Target, a DUF3768 domain-containing protein from Alphaproteobacteria (the sequence may cover just one domain): MAEEHSVSQEQAGNDPEVIVRQVAAANDAIRAAIIRGGHPVHQGRVLCTRGVAEEGLDFVTRAQIAVAAFAEFTEDNDPYGDHTFGAVTIAGKVVWWKIDIFDADYAYGAEDPLDDAQTRRVLTRLFPSEY

Starting minibinder, 81 residues: QIEKLLFDGNIEEAAEKYKEYIEEYKDDPKAQYFAYRGADRALKKKKEQKKFKKALEEKGMLEHFLKLGGHGENNPDLIEL

The predicted pose of the binder on its target:
Amino acid sequence: MAEEHSVSQEQAGNDPEVIVRQVAAANDAIRAAIIRGGHPVHQGRVLCTRGVAEEGLDFVTRAQIAVAAFAEFTEDNDPYGDHTFGAVTIAGKVVWWKIDIFDADYAYGAEDPLDDAQTRRVLTRLFPSEY
Amino acid sequence: QIEKLLFDGNIEEAAEKYKEYIEEYKDDPKAQYFAYRGADRALKKKKEQKKFKKALEEKGMLEHFLKLGGHGENNPDLIEL
């Protein structure tokens, strides 16, 4: 039982399912870190739309907390298993969040989302109507 | 499927299918976002990403594609909060 687990982890560098779980973990970690001022290794930015910001600081803060704690991934909202999208409800309003994964210049998608030096994540909160 | 076309290197055909998909799902921004996500995940190398973006530009889809991806740290419609 333990031997199969160990062998799988040693060979996991190119296993697509392991890579996706590692990407999901990185996305979870940066998302959880927004209430602590950011993550020491996973670099990026935390943004919202003007419309979300206009709801006021209390609304934005509540959304940040809910997004940081979000765990309700389903095939509908997370079809690729990498934890890059979700929805929370704040004061009766649905707020979407998404993580886009870029290269270090924010110009192209990251070639290797697990190469932290060359990867930048952008967490964006927006209303569905703004998309 | 757009992702398979991109994986197989059929960049121009993938861009046409992407355009058709966005037009078919014009009222479903979540479906549009996941089409973007699928294409983004399928394009590993910057060279392939550039070719796809050029093909999208030729089809009038580049601005829409970039909007879905939230590209650019200086987007004036986004606020760092």
């Amino acid at each position: 039982m333990a031997e199969e687990h160990s062998v799988s982890q040693e060979q996991a560098g190119n296993d697509p399912e392991v890579i996706v779980r590692q990407v999901a973990a990185a996305n979870d970690a940066i998302r959880a870190a927004i209430i602590r001022g950011g993550h020491p290794v996973h670099q990026g930015r935390v943004l919202c739309t003007r419309g979300v910001a206009e709801e006021g600081l209390d609304f934005v803060t509540r959304a940040q907390i809910a997004v940081a704690a979000f765990a309700e991934f389903t095939e509908d909202n997370d079809p690729y298993g990498d934890h890059t999208f979700g929805a929370v409800t704040i004061a009766g309003k649905v707020v979407w969040w998404k993580i886009d994964i870029f290269d270090a210049d924010y110009a192209y998608g990251a070639e290797d989302p697990l190469d932290d030096a060359q990867t930048r994540r952008v967490l964006t909160r927006l209303f569905p109507s703004e998309y | 499927q757009i992702e398979k076309l991109l994986f197989d290197g059929n960049i121009e055909e993938a861009a046409e299918k992407y355009k058709e998909y966005i037009e078919e799902y014009k009222d479903d921004p979540k479906a549009q976002y996941f089409a973007y996500r699928g294409a983004d995940r399928a394009l590993k190398k910057k060279k392939e990403q550039k070719k796809f973006k050029k093909a999208l530009e030729e089809k009038g889809m580049l601005e829409h594609f970039l909007k879905l991806g939230g590209h650019g740290e200086n987007n004036p419609d986004l606020i760092e909060l």

The site has three parts. Binder helix 3 lies across an aromatic patch of the target (Y80, F85, W96 and Y131) that is bordered by the acidic D76 and D82. Binder helix 4 meets the target loop around Y108. The binder's C-terminal segment, D77 to L81, pairs backbone to backbone with the target from V46 to R50. All structures here are computed, and every effect on binding comes from a calculation rather than an experiment.

The first mutant combines K46->S and E80->I, which according to the structural model greatly decrease binding. Binder K46, in helix 4, forms a salt bridge with target D103 and a backbone hydrogen bond with E111, whereas serine keeps only the contact with target Y108. In the binder's strand, isoleucine rests on target L47 as E80 does, but cannot pair with target R45. Removing a charge pair from each region probably explains the drop, though this mutant cannot apportion it. Neither replacement is kept.

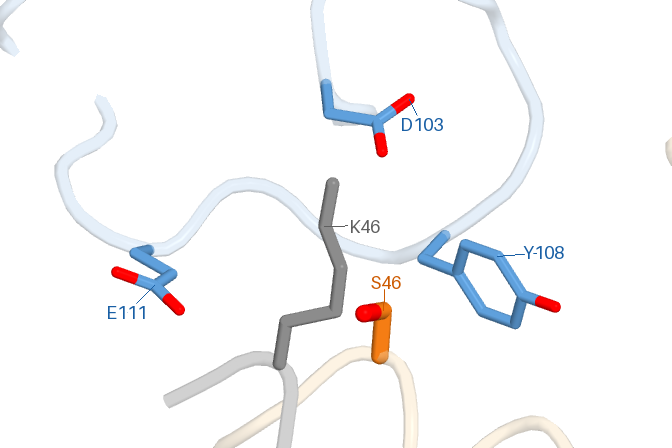
Binder K46->S near target D103, Y108 and E111, with the old side chain in gray, the new one in orange and target residues in blue. In every panel, a dashed line is a polar contact in that particular model; a bond that most other predictions lack is treated as absent in the text.

With Q49->D, predicted engagement of the target is reduced relative to the parent sequence. Binder Q49 lies against target Y108 and G109 and hydrogen bonds to the G109 backbone. Aspartate, shorter and with no side-chain donor, only grazes Y108. Binder K46 and K53 also lose their polar links to this loop, which suggests that helix 4 sits less well as a whole. Q49 stays.

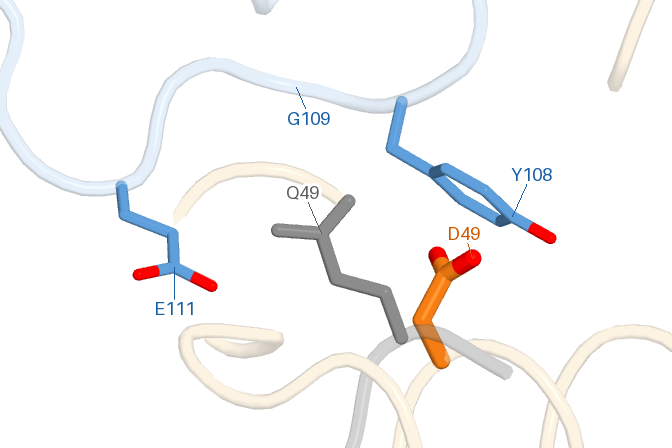
Binder Q49->D beside target Y108, G109 and E111.

Introduced into the parent sequence, K30->S produces a loss in modelled binding. From helix 3, binder K30 lays its long side chain along target F85 and W96 and forms a salt bridge with D76. Serine reaches only W96. Lysine seems to suit this spot because it offers hydrocarbon to the rings and a positive charge to the neighbouring acid, and it is retained.

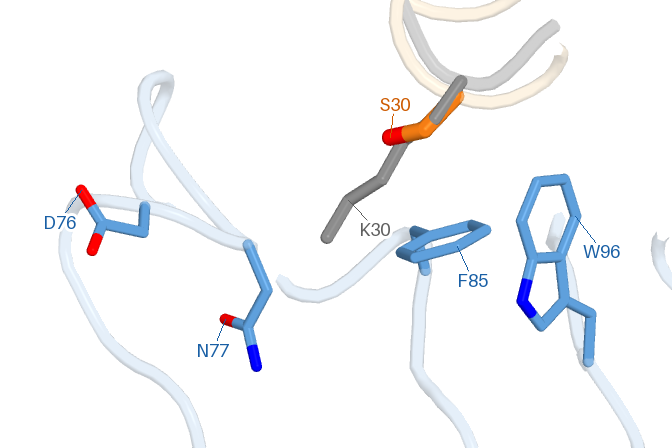
Binder K30->S among target D76, N77, F85 and W96.

According to the prediction, R37->S makes the binder about as good at holding the target as before. Binder R37, further along helix 3, contacts target Y80, pairs with D82 and hydrogen bonds to T84, while serine merely brushes Y80. Binder R41 picks up a hydrogen bond to T84, however, which may offset the loss. The parent sequence is unchanged.

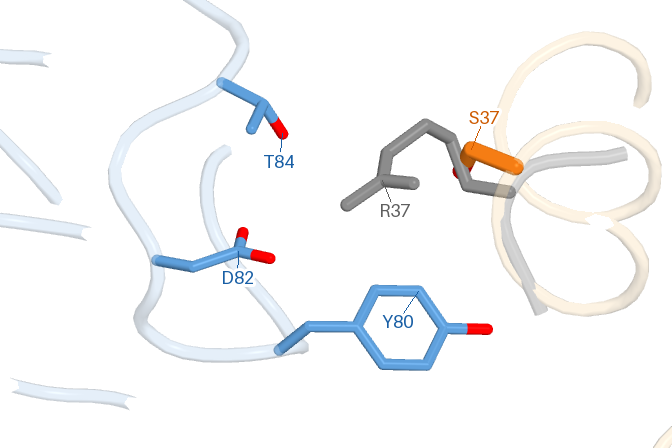
Binder R37->S facing target Y80, D82 and T84.

Adding R37->K and E73->L to the binder should make little difference to binding. Lysine preserves the arginine's links to target Y80, D82 and T84, as befits another long, positive side chain. Binder E73, in a loop, touches target R45 and Y106 and has a backbone hydrogen bond with R45, while leucine finds no lasting contact. Those loop contacts appear dispensable, at least in this pairing. Neither replacement is carried forward.

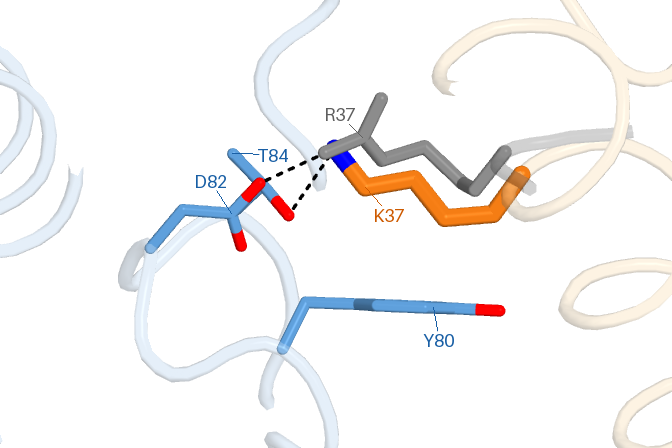
Binder R37->K with target Y80, D82 and T84.

The next mutant carries K53->R, and binding rises in the model. Both side chains, on binder helix 4, lie against target Y108 and hydrogen bond to the backbone of A107, so the contacts alone do not explain the gain. Arginine's flat guanidinium group may fit the tyrosine ring better or offer a better hydrogen-bond geometry. R53 becomes part of the parent sequence.

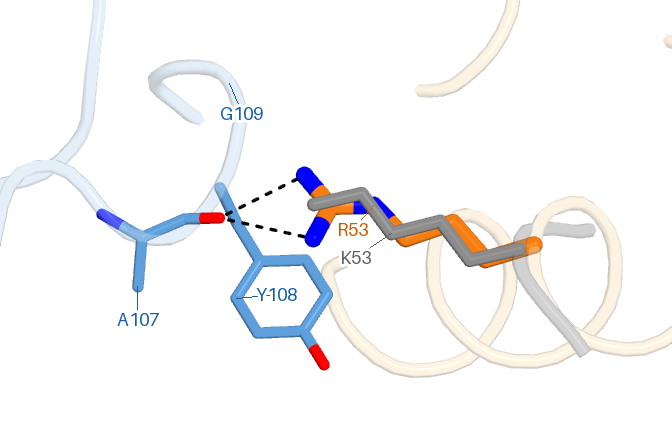
Binder K53->R next to target A107, Y108 and G109.

According to the structural model, N74->D leaves binding essentially unaffected. This binder loop position has no persistent contact with the target as either asparagine or aspartate, so the added negative charge probably has nothing to act on. N74 remains.

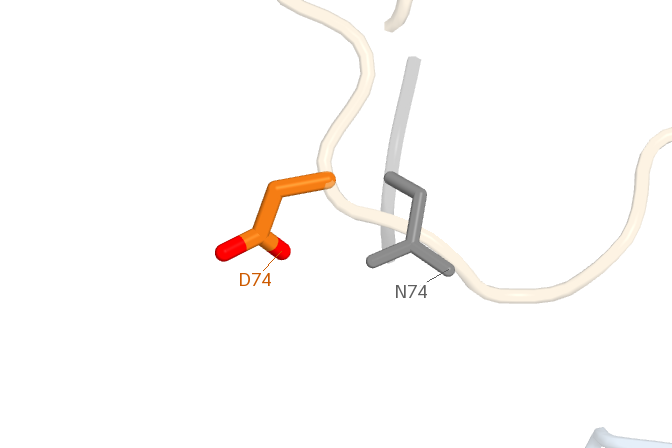
Binder N74->D, with no target residue near enough to be drawn.

With Y33->A and I79->W together, computed engagement falls far below that of the parent sequence. Binder Y33 sits among target F85, K98 and Y131 and hydrogen bonds to D100. Alanine retains only Y131, and nearby binder K30 loses its hold on target D76 and F85. In the strand, tryptophan keeps the isoleucine's backbone pairing with target C48 and contact with R50, and also reaches A53. The lost contacts point to the missing tyrosine ring, but neither replacement is tested alone. Both are discarded.

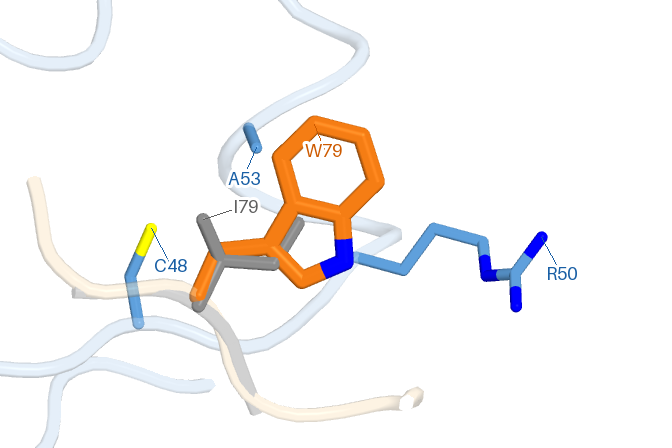
Binder I79->W alongside target C48, R50 and A53.

Introducing K30->T and Q49->R into the parent sequence produces a large loss in predicted binding. Threonine at binder position 30, like serine earlier, touches only target W96 and gives up the D76 salt bridge. Arginine at binder position 49 still covers target Y108 and G109, but lacks glutamine's hydrogen bond to the G109 backbone. Binder Y33 also lets go of target D100 and Y131. Both positions are sensitive in single mutants, so both may contribute here. K30 and Q49 stay.

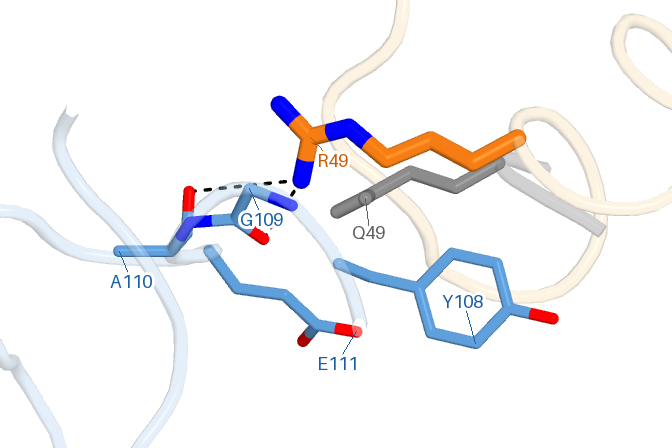
Binder Q49->R by target Y108, G109, A110 and E111.

According to the prediction, F34->N with L81->R makes the binder worse at holding the target. The ring of binder F34 nestles against target N77, P79, Y80 and F85, and asparagine keeps only a backbone hydrogen bond with Y80. The salt bridge from binder K30 to target D76 disappears too. At the binder's C terminus, arginine preserves leucine's backbone bonds and its contacts with target C48 and V60, but loses A53. Poorer nonpolar packing at either position could be responsible, and the pair is dropped.

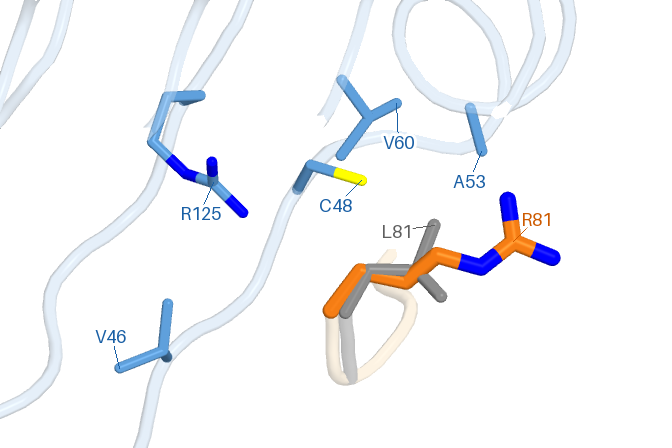
Binder L81->R amid target V46, C48, A53, V60 and R125.

Adding R41->V should leave binding about the same in the model. Binder R41, on helix 3, touches target Y80 and forms a salt bridge with D82. Valine keeps just the Y80 contact. The salt bridge seems to add little, perhaps because binder R37 can pair with the same aspartate. Valine is not adopted.

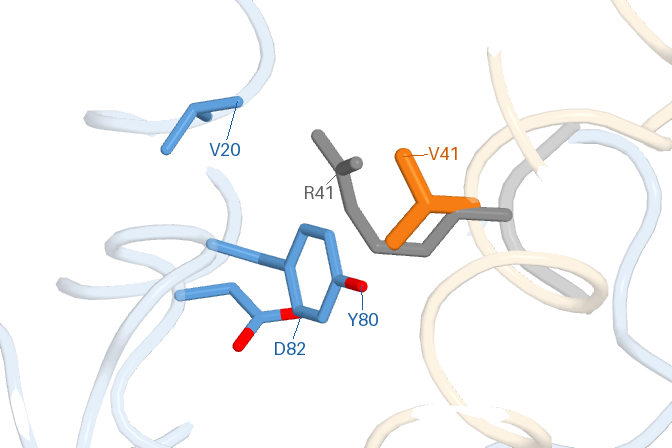
Binder R41->V near target V20, Y80 and D82.

In the G69->A mutant, modelled binding holds roughly steady. Glycine and alanine alike, in binder helix 5, only skim target K98, D100 and F102. Binder H71 gains a contact with target A107, with no evident benefit. There appears to be room for a methyl group but little for it to do, and the parent sequence keeps G69.

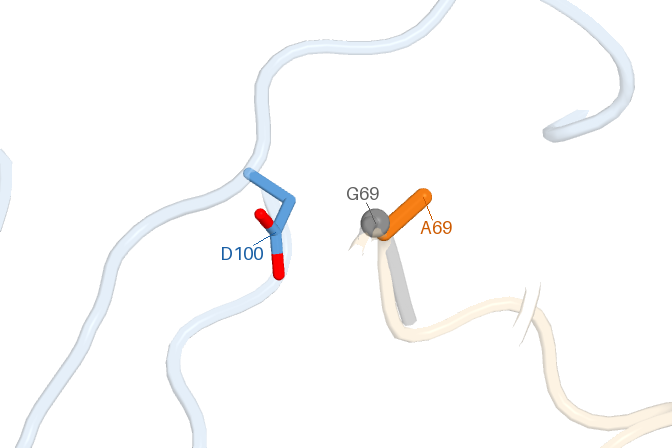
Binder G69->A opposite target D100.

According to the structural model, R53->I decreases binding. Isoleucine still leans on target Y108 but cannot donate the hydrogen bond to the A107 backbone that both lysine and arginine make. Some contacts from binder helix 3 lapse as well. Taken together, the three residues suggest that this position needs a long side chain with a donor at its tip. R53 is retained.

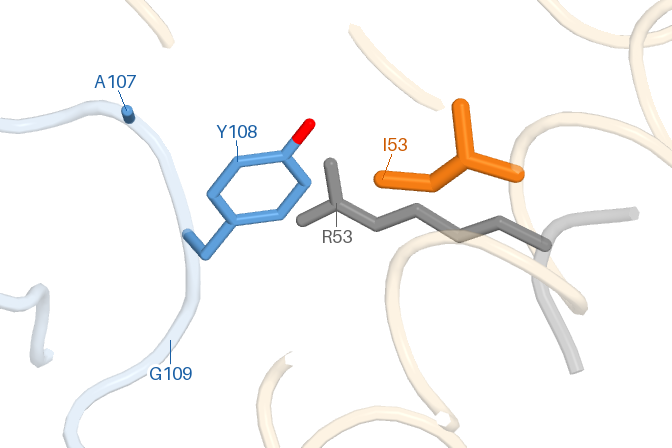
Binder R53->I next to target A107, Y108 and G109.

With A39->V and P76->K, predicted engagement improves relative to the parent sequence. Binder position 39, in helix 3, has no lasting target contact before or after. Binder loop position 76 makes the same backbone hydrogen bond with target R50 as either proline or lysine, and binder E3 loses its packing against target Y80. These contacts do not account for the gain, which might come indirectly from the binder's own packing or loop shape. Both replacements enter the parent sequence, their separate effects unknown.

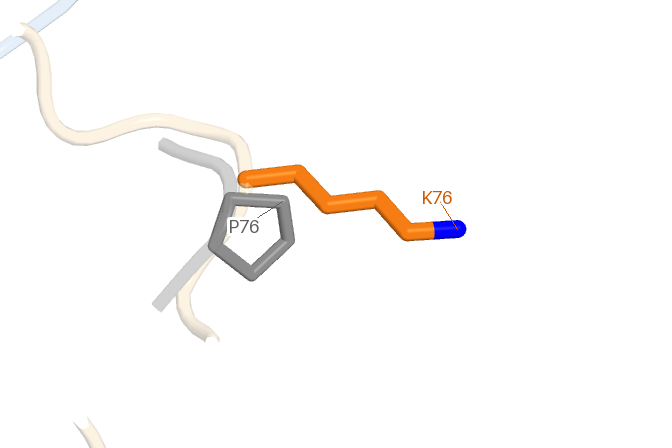
Binder P76->K, with no target residue close enough to appear.

Introduced into this parent sequence, R41->N produces a gain in computed binding. By now binder R41 touches target Y80 without a salt bridge to D82, and asparagine does the same. Binder E3 regains its packing on Y80, while binder K30 loses contact with target F85, and binder Y33 and F34 lose their hydrogen bonds with target D100 and Y80 respectively. No clear cause emerges. A compact polar side chain may fit well here, although valine was tried in an earlier parent sequence and is not directly comparable. N41 is carried forward.

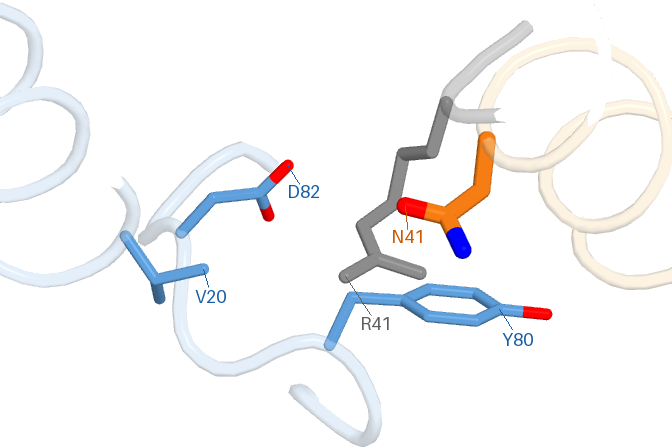
Binder R41->N with target V20, Y80 and D82.

With E80->G, binding drops in the model. Binder E80 pairs with target R45 and rests on L47, whereas glycine has only glancing contact with target V46 and L47. Glycine also tends to destabilize strands. The earlier mutant containing isoleucine here loses the same salt bridge, which is consistent with a role for the charge, although it changes binder K46 too. E80 stays.

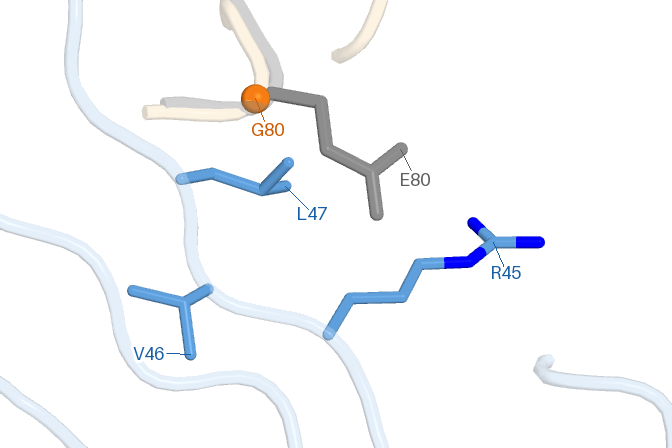
Binder E80->G across from target R45, V46 and L47.

The best design overall carries A39->V, R41->N, K53->R and P76->K. It is predicted to bind far better than the starting design, and its interface is modelled with confidence.

Final sequence: QIEKLLFDGNIEEAAEKYKEYIEEYKDDPKAQYFAYRGVDNALKKKKEQKKFRKALEEKGMLEHFLKLGGHGENNKDLIEL

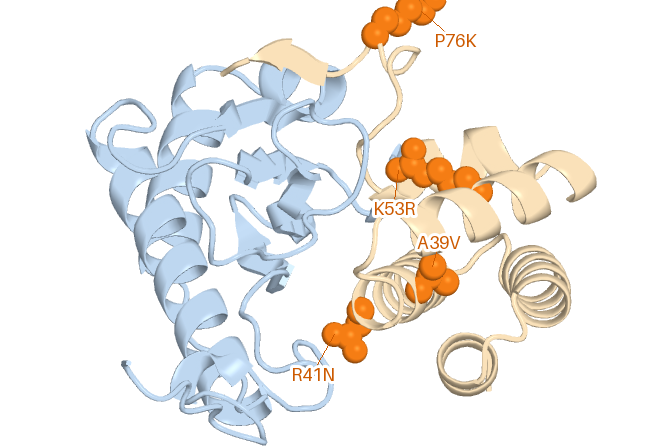
The whole final complex, with the target in pale blue, the binder in pale orange and the side chains that differ from the start as orange spheres.

On the target's aromatic patch, the predictions favor large side chains from binder helix 3. Lysine at position 30 can lie on target W96 while reaching D76, which serine and threonine fail to do. Aromatic rings at binder positions 33 and 34 also appear important, though that evidence comes from double mutants. Their hydrogen bonds seem to matter less than their packing, since the best design does without them. Near target Y80 and D82 there is more freedom: binder position 37 tolerates serine or lysine, and position 41 does better with asparagine than with arginine.

At the target's Y108 loop, the predictions favor side chains that both cover the ring and hydrogen bond to the backbone, namely glutamine at binder position 49 and arginine at 53. Binder K46, which pairs with target D103, is probably worth keeping too. Along the target's strand, they favor keeping the backbone pairing, with glutamate at binder position 80 opposite target R45 and, less certainly, leucine at 81 against target C48 and V60. Binder V39 and K76 are favored as a pair, for reasons the contacts leave open. The replacements to avoid are those that strip packing from the aromatic patch, give up hydrogen bonds to the backbone of target A107 or G109, or leave target D76 or R45 without an oppositely charged partner.